# Side-chain swaps in a minibinder for a DUF1285 protein

The target was a DUF1285 domain-containing protein from a Deltaproteobacteria bacterium.

Target sequence: MDPALLQRLREESGLRLDRAGNFWHRGTPVTHARTVAVLHQGIHRAPDGRWATRIGREWAYLEVEDAALFVRRIDGRRAQLASGGWAEIESLALGADDALYARIGGERARLTRAAQLSLSDKLREDSPGNFSVELDGSGFSVGRDPGPDPVKT

Starting binder sequence: MSRLEELLRRFERLVREAKSEEALGKAHLFRLIAGGSDEIFGDDDGDDDEKEEILDALKYLYDQFKRAIRRNR

In silico complex, binder last:
């Protein structure tokens, strides 16, 4: 394949990841569950710091609306990502729309509704407007989510 | 010959007809998924359910690619 064409296809992949974790390709929703799972598994930062999805040697840039990572489940202090892997929760924050976000490996992940609901019984109001969550005996202050991280060049 | 190898061969034939940005984009998305499948399908210890999931994803994308070509003939 012509290198210039390949670069254009990667740059203009038409792949978008929306706030809810759904993929769209050139305006059409990608609804096939196995395809969606494979695309999530490949999410990573390209060398230039932008989000991409990769499988083997093939990759494309990904237009991320809010977060690129998503928490499906929480078990103790660990979160299951949409990619299927488990990782430690480093911090929790509440967004402007009352969605919860976690830091995982330094990256911002949005909790799904199910994951957020699973924490509702563990949420404590320490003082008016100040919340915390206890996970496996560890207290996490619920901070304020700053929104999407900036892309660095 | 496996179902994956037959699907890849059909893809190779059809990609020669891709001329529109839509068709080329669909072909690129197919290659993205197919590139990851080499390790899974080449692993003799691989999970049969995992292989079936990847094959289903590739069949879905192949159908989307074929539709894009027909829209632009």
């Amino acid at each position: 394949m012509d290198p210039a064409l390949l670069q254009r296809l990667r740059e203009e992949s038409g792949l978008r990841l929306d706030r809810a974790g759904n993929f769209w390709h050139r305006g059409t929703p990608v609804t096939h569950a196995r395809t969606v799972a494979v695309l999530h598994q490949g999410i990573h930062r390209a060398p230039d710091g932008r989000w991409a999805t990769r499988i083997g040697r093939e990759w494309a840039y990904l237009e991320v609306e809010d977060a690129a990572l998503f928490v499906r489940r929480i078990d103790g202090r660990r979160a299951q990502l949409a990619s299927g892997g488990w990782a430690e929760i480093e911090s929790l924050a509440l967004g402007a729309d009352d969605a919860l976000y976690a830091r995982i490996g330094g990256e911002r992940a949005r909790l799904t509704r199910a994951a957020q609901l699973s924490l509702s019984d563990k949420l404590r109001e320490d003082s008016p407007g100040n919340f915390s969550v206890e996970l496996d005996g560890s207290g996490f202050s619920v901070g304020r989510d700053p929104g999407p991280d900036p892309v660095k060049t | 010959m496996s179902r994956l190898e037959e699907l890849l061969r059909r893809f190779e034939r059809l990609v020669r007809e891709a001329k529109s940005e839509e068709a080329l984009g669909k072909a690129h998305l197919f290659r993205l998924i197919a590139g990851g499948s080499d390790e899974i399908f080449g692993d003799d210890d691989g999970d049969d359910d995992e292989k079936e999931e990847i094959l289903d994803a590739l069949k879905y994308l192949y159908d989307q690619f074929k539709r894009a070509i027909r829209r632009n003939r």

Nothing was tested at the bench: all structures and effects on binding are a model's predictions.

## Ala57Ser

Ala57Ser, in the binder's third helix, raised predicted affinity. The starting design had no reliable placement on the target, whereas this variant settled with its new serine hydrogen-bonded to the backbone of target Thr35. Serine adds a hydroxyl with little extra bulk, which may have helped anchor the helix. This variant became the current lead.

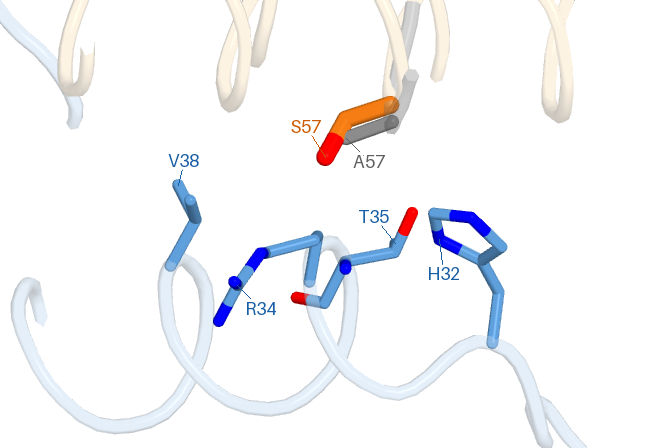
Ala57Ser near target His32, Arg34, Thr35 and Val38, with the old side chain gray, the new one orange and target residues blue. Dashes in these pictures mark polar contacts in a single prediction; a bond that most other predictions lack is treated as absent in the text.

## Glu21Trp + Leu32Arg + Glu53Ser

With Glu21Trp + Leu32Arg + Glu53Ser, the binder was far less likely to bind, by the model, and had no convincing placement. In its second helix, Leu32 had rested on target Ile55, Glu58 and Trp59, and Glu21 had grazed target Arg26. In its third, Glu53 had lain against target Arg34. Putting arginine on a largely nonpolar patch could be costly, as could removing acids near target arginines, but these effects were not separated.

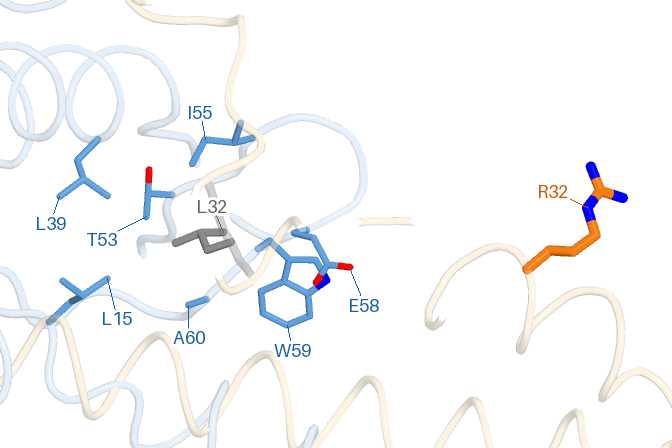
Leu32Arg, overlaid on the earlier design's pose, near target Ile55, Glu58 and Trp59.

## His28Phe

Predicted affinity fell with His28Phe. The histidine, in the binder's second helix, had packed against target Leu9. A nonpolar ring would seem to suit a leucine neighbor, yet the model could no longer place the binder with confidence. The contacts did not explain why.

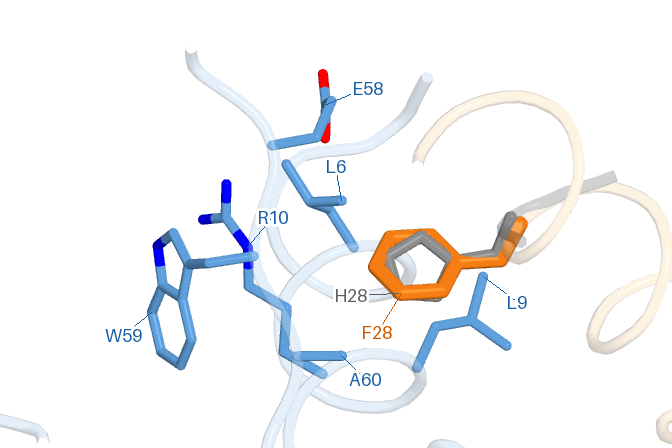
His28Phe beside target Leu6, Leu9, Arg10 and Ala60.

## Leu32Ile

Leu32Ile left predicted affinity about level. The binder's leucine had covered target Ile55, Glu58 and Trp59, while isoleucine only brushed target Ala60. A backbone hydrogen bond between binder Gly36 and target Ile55 also disappeared. Those particular contacts seemed dispensable with a similarly sized nonpolar residue in place. The current lead kept its leucine.

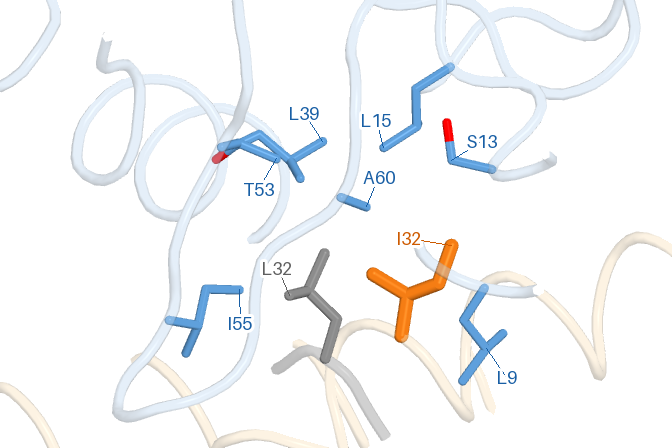
Leu32Ile among target Leu15, Leu39, Ile55 and Ala60.

## Ile33Phe

Ile33Phe made the binder much more likely to bind, by the model. Isoleucine, in the second helix, had touched Val38 and Leu39 on a target helix. Phenylalanine kept both and also reached target Thr35 and Ile55, so the broader ring probably filled this hydrophobic site better.

Elsewhere, binder Lys26 gained a hydrogen bond to target Thr28, and binder Tyr60 gained one to the backbone of target Thr31, although the backbone bond from binder Gly36 to target Ile55 was lost. The current lead now carried Ser57 and Phe33.

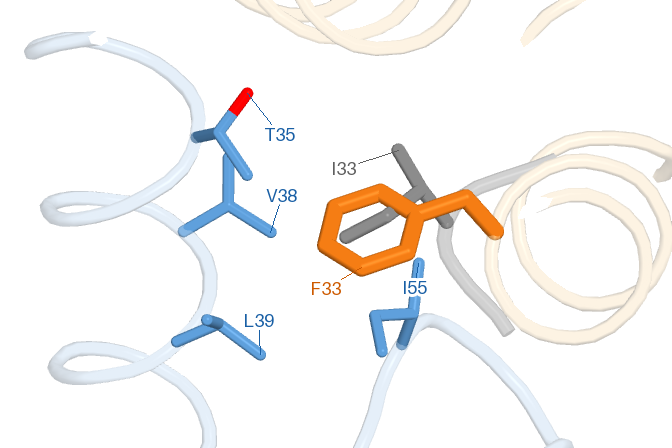
Ile33Phe with target Thr35, Val38, Leu39 and Ile55.

## Lys26Thr

Lys26Thr brought a steep fall in predicted affinity, leaving no dependable model of the complex. From the binder's second helix, lysine had packed against target His25 and hydrogen-bonded to both His25 and Thr28. Threonine can form hydrogen bonds too, but was probably too short to bridge these partners.

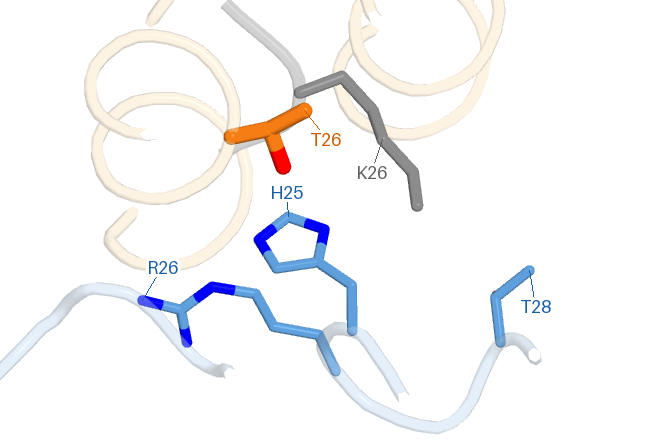
Lys26Thr next to target His25, Arg26 and Thr28.

## Gly35Ser

Predicted affinity hardly moved with Gly35Ser. Glycine, in the binder's second helix, had only skimmed target Glu58, whereas serine packed against it and formed a hydrogen bond. Meanwhile, binder Leu32 lost contact with target Trp59, and binder Ile54 with target Val38. Gains and losses may have cancelled, and the current lead was unchanged.

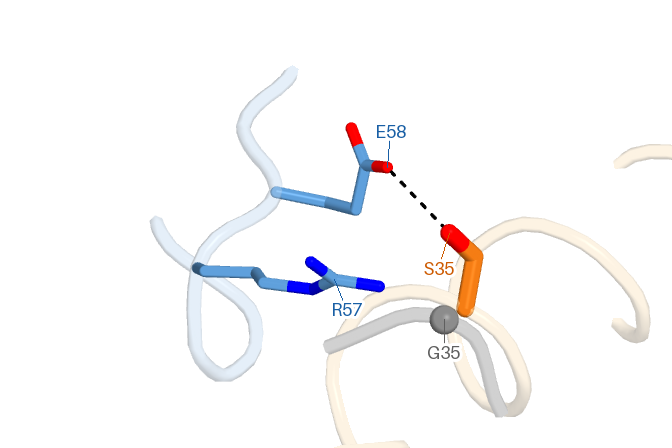
Gly35Ser alongside target Arg57 and Glu58.

## Gly25Leu + Glu39Lys + Leu61Ile

By the model, Gly25Leu + Glu39Lys + Leu61Ile was much less likely to bind, and its position on the target became uncertain. Binder Gly25 had lightly touched target His25 and Arg26, Glu39 had formed a salt bridge with target Arg57, and Leu61 had grazed target Thr35. Crowding at position 25 and charge repulsion at 39 were both plausible, but no swap could be singled out.

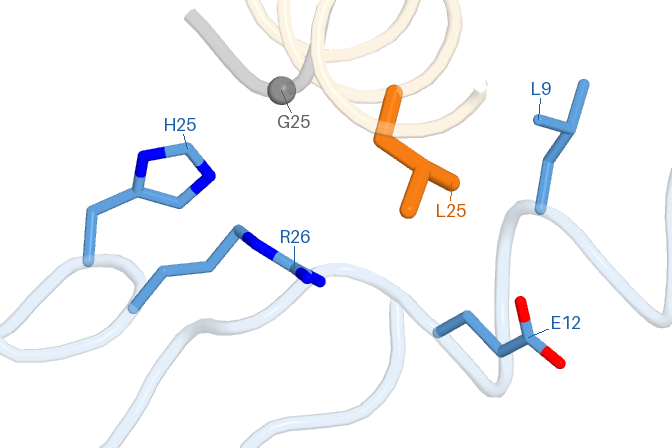
Gly25Leu near target Leu9, Glu12, His25 and Arg26.

## Glu39Gln

Glu39Gln made no real difference to predicted affinity. In the binder's second helix, glutamate's packing and salt bridge with target Arg57 gave way to a hydrogen bond from glutamine to that residue's backbone. The negative charge therefore seemed optional when a polar group of similar reach replaced it. Glu39 stayed in the current lead.

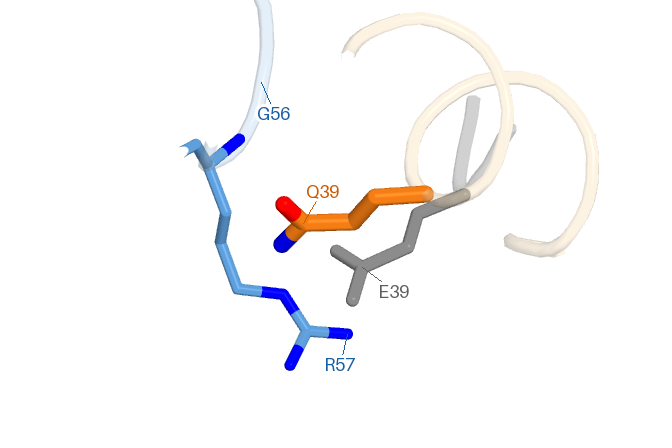
Glu39Gln beside target Gly56 and Arg57.

## Leu32Val + Phe33Glu + Tyr60Asn

Predicted affinity dropped sharply for Leu32Val + Phe33Glu + Tyr60Asn, and no trustworthy binding position emerged. Binder Leu32 had covered target Ile55 and Glu58 through Ala60, while Phe33 had occupied the site around target Val38 and Leu39. Binder Tyr60 had packed on target His32 and Thr35 and bonded to the Thr31 backbone. Shrinking all three, with a charge introduced at a hydrophobic site, probably removed too much packing.

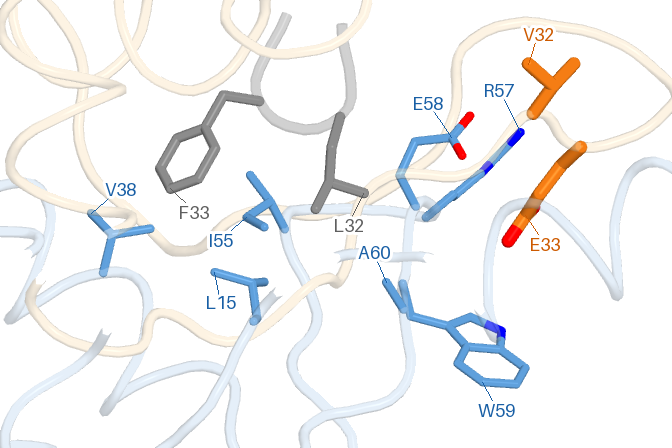
Leu32Val and Phe33Glu, overlaid on the earlier design's pose, near target Val38, Ile55, Glu58 and Trp59.

## Leu61Glu

Leu61Glu left the binder far less likely to bind, by the model, with no settled placement. This third-helix leucine had made only light contact with target Thr35, which hardly accounted for so large an effect. Perhaps it supported the binder's own helix packing, or a charge was poorly tolerated so near the interface.

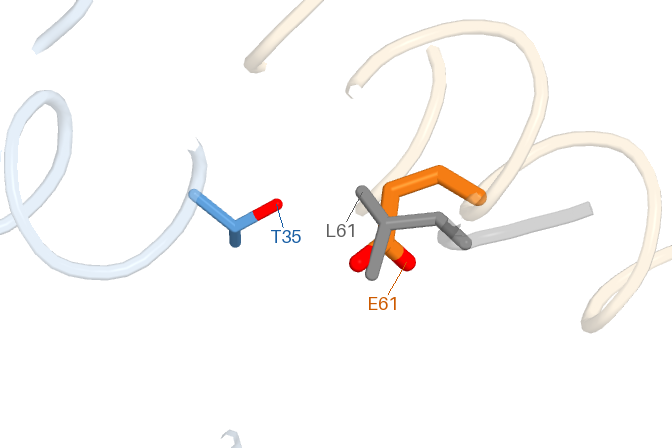
Leu61Glu near target Thr35.

## Leu29Phe + Asp56Glu + Leu61Ile

The combination Leu29Phe + Asp56Glu + Leu61Ile lowered predicted affinity. In the binder's second helix, Phe29 kept leucine's contacts with target Leu15 and His25 and added Val30. Ile61 grazed target Thr35 as leucine had. Asp56 had packed and formed a salt bridge with target Arg34, but Glu56 merely brushed target His32, and binder Glu53 took over the bridge. Binder Lys26 also lost its bond to target Thr28, which may have outweighed the added packing.

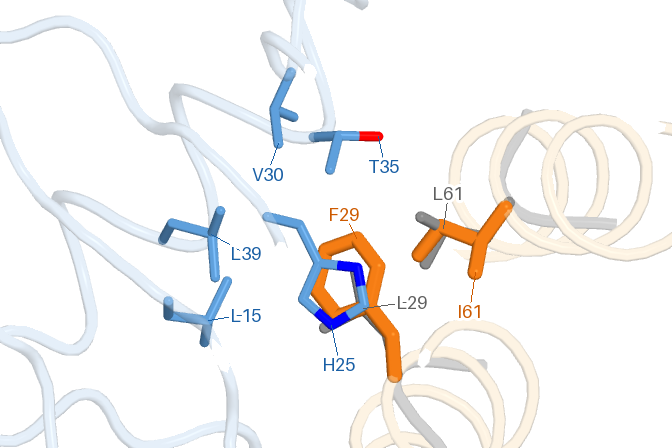
Leu29Phe and Leu61Ile with target Leu15, His25, Val30 and Thr35.

## Lys26Phe

With Lys26Phe, predicted affinity fell a long way. The ring still packed against target His25, but could not reproduce lysine's hydrogen bonds to His25 and Thr28. Binder Tyr60 also lost its bond to the target Thr31 backbone. Packing alone appeared insufficient at position 26.

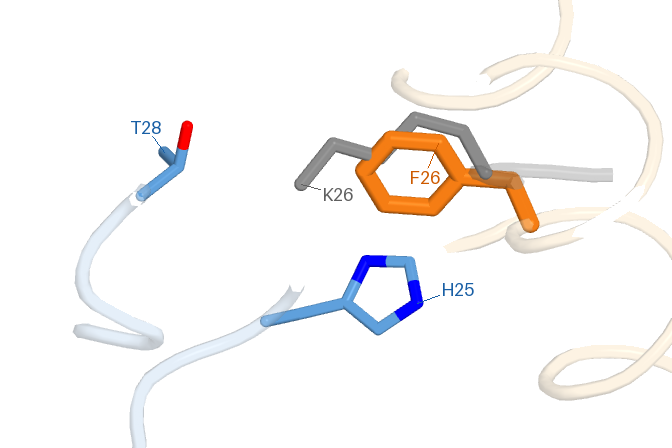
Lys26Phe facing target His25 and Thr28.

## Lys26Ile

The Lys26Ile variant was much less likely to bind, by the model, and could not be positioned reliably. Isoleucine has neither lysine's reach nor a polar tip to offer target His25 and Thr28. Together with threonine and phenylalanine, it suggested that this binder position needed both.

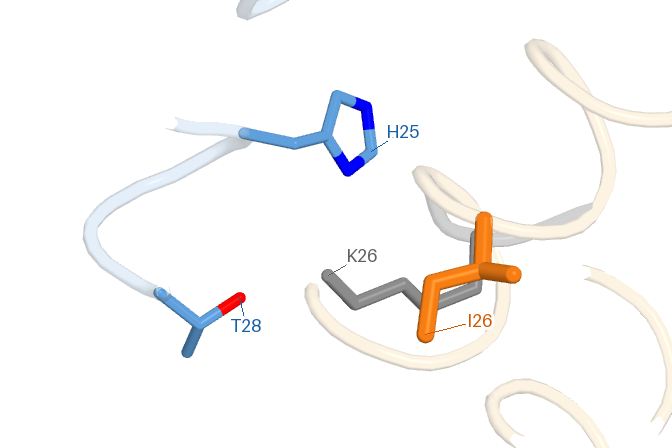
Lys26Ile, overlaid on the earlier design's pose, near target His25 and Thr28.

## Arg16Glu + His28Leu + Gly36Arg

A large fall in predicted affinity followed Arg16Glu + His28Leu + Gly36Arg. Position 16, in the binder's first helix, had no lasting target contact before or after. Leu28 packed on target Leu9 as histidine had. Arg36 lay against target Ile55, where glycine had skimmed Ile55 through Glu58.

Binder Glu21 gained a salt bridge with target Arg8, and binder Arg31 met target Met1. However, binder Glu39 and Ile54 lost their packing on target Arg57 and Val38, respectively. This mixed exchange did not clearly explain the fall.

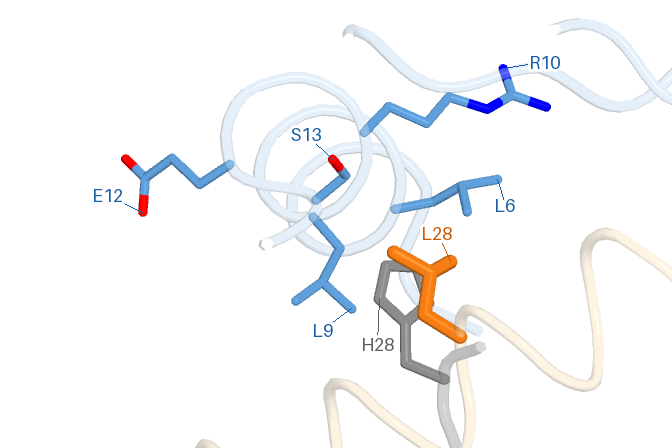
His28Leu near target Leu6, Leu9 and Arg10.

## Lys26His + Leu29Trp + Tyr60Phe

Lys26His + Leu29Trp + Tyr60Phe cut predicted affinity severely. Binder Trp29 added target Val30 and Leu39 to leucine's contacts, but His26 only packed on target His25, without lysine's hydrogen bonds. Phe60, lacking tyrosine's hydroxyl, lost the bond to the target Thr31 backbone and kept no steady contact. Binder Ile54 and Asp56 also lost packing on target Val38 and Arg34. The larger ring at 29 apparently could not make up for these losses.

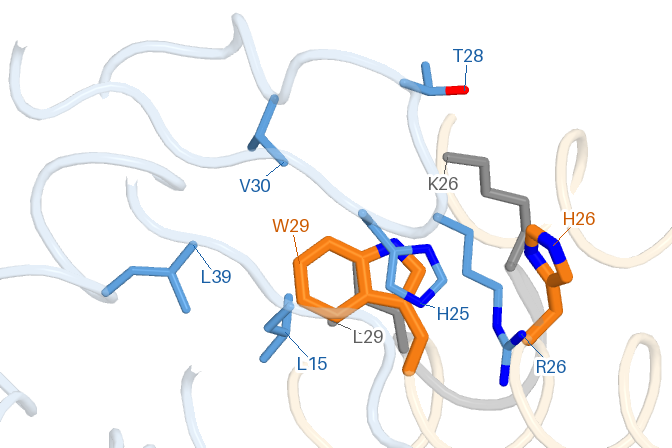
Leu29Trp and Lys26His among target Leu15, His25, Thr28, Val30 and Leu39.

## His28Phe + Gly35Ser + Gly36Arg

Predicted affinity rose with His28Phe + Gly35Ser + Gly36Arg. Where binder His28 had packed only on target Leu9, phenylalanine met Leu6, Leu9, Arg10 and Ala60. Replacing the glycines' glancing contacts, Ser35 packed on target Glu58 and bonded to the Arg57 backbone, while Arg36 lay against target Val38 and Ile55.

Binder Glu21 gained a salt bridge with target Arg8, Leu24 met target Leu5, and Glu39 met target Gly56. Packing on target Trp59, Val38 and Arg34 was lost by binder Leu32, Ile54 and Asp56, respectively.

None of these swaps had been in a successful variant before, so the benefit probably depended on their combination or, for Phe28, on Phe33 now being present. All three entered the current lead.

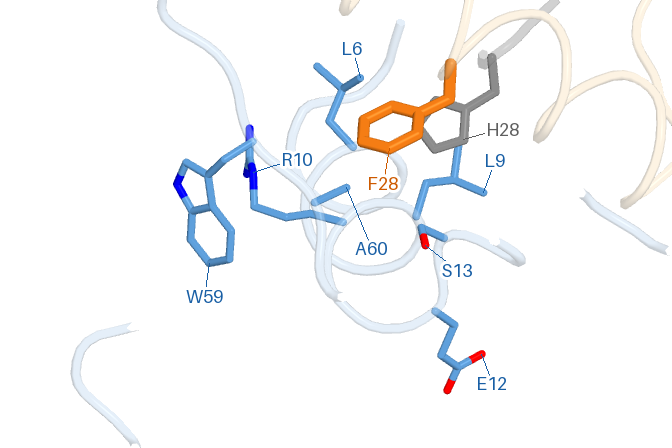
His28Phe with target Leu6, Leu9, Arg10 and Ala60.

## Gly25Ala + Lys26Gln + Phe28Gly

The model made Gly25Ala + Lys26Gln + Phe28Gly far less likely to bind. Binder Ala25 packed on target Arg26, which glycine had only brushed. Gln26 hydrogen-bonded to target His25 but missed Thr28, and Gly28 kept just a trace of the ring's packing, at target Leu9. Binder Leu24 lost target Leu5, and Tyr60 lost its bond to target Thr31. Removing the ring and the lysine could both have contributed.

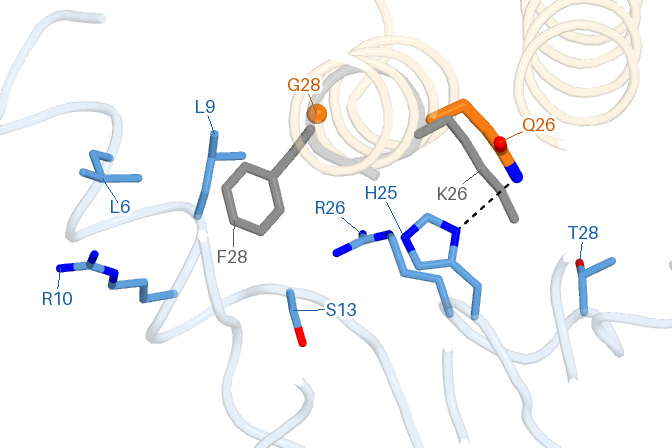
Phe28Gly and Lys26Gln near target Leu6, Leu9, Arg10, His25 and Thr28.

## Glu21Phe + Arg31Pro + Glu39Asp

Glu21Phe + Arg31Pro + Glu39Asp sent predicted affinity far down and left the placement unresolved. Binder Glu21 had formed a salt bridge with target Arg8, Arg31 had grazed target Met1, and Glu39 had touched target Gly56 and bonded to the Arg57 backbone. Phenylalanine cannot form that bridge, aspartate has less reach, and proline may have distorted the second helix. Their shares could not be separated.

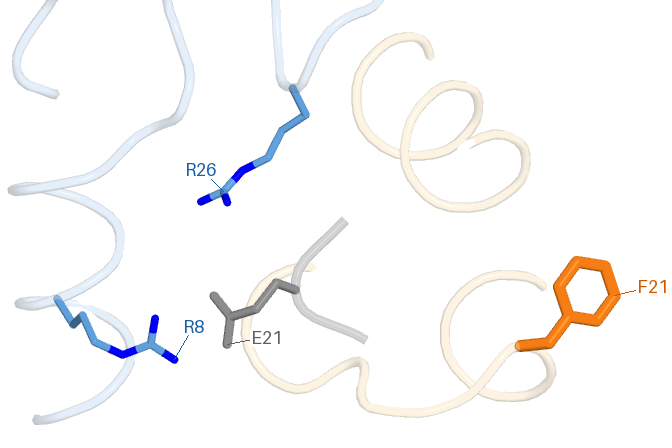
Glu21Phe, overlaid on the earlier design's pose, near target Arg8 and Arg26.

## The final design and what the target wants

The best design overall carried His28Phe + Ile33Phe + Gly35Ser + Gly36Arg + Ala57Ser. It had a confidently modelled interface and was far more likely to bind, by the model, than the start.

Final binder sequence: MSRLEELLRRFERLVREAKSEEALGKAFLFRLFASRSDEIFGDDDGDDDEKEEILDSLKYLYDQFKRAIRRNR

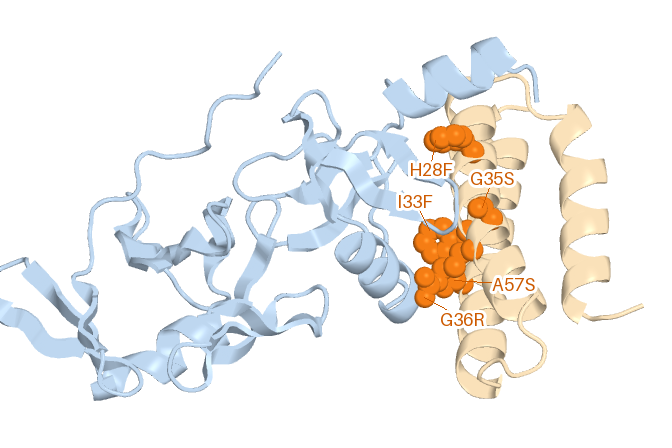
The final complex, with the target pale blue, the binder pale orange and side chains that differ from the start as orange spheres.

The predictions favored a nonpolar face on the binder's second helix. Phe33, against target Thr35, Val38, Leu39 and Ile55, had the clearest individual support. Beside it, leucine or isoleucine suited position 32, and Leu29 covered target Leu15 and His25. Phe28 packed around target Leu6 and Leu9, but was favored only in a design also carrying Phe33, Ser35 and Arg36.

Around this face, the predictions favored well-placed polar groups: a long lysine at 26 reaching target His25 and Thr28, a small serine at 57 and Tyr60 bonding to target Thr35 and Thr31, and glutamate or glutamine at 39 near target Arg57. Binder Glu21 and Glu53 paired with target Arg8 and Arg34, though neither was tested alone.

The predictions argued most firmly against replacing binder Lys26 or putting glutamate at 61. With less certainty, since the swaps came in groups, they also disfavored charges at 32 or 33, proline within the second helix, loss of the Tyr60 hydroxyl, and extra bulk gained at the expense of the hydrogen bonds at 26.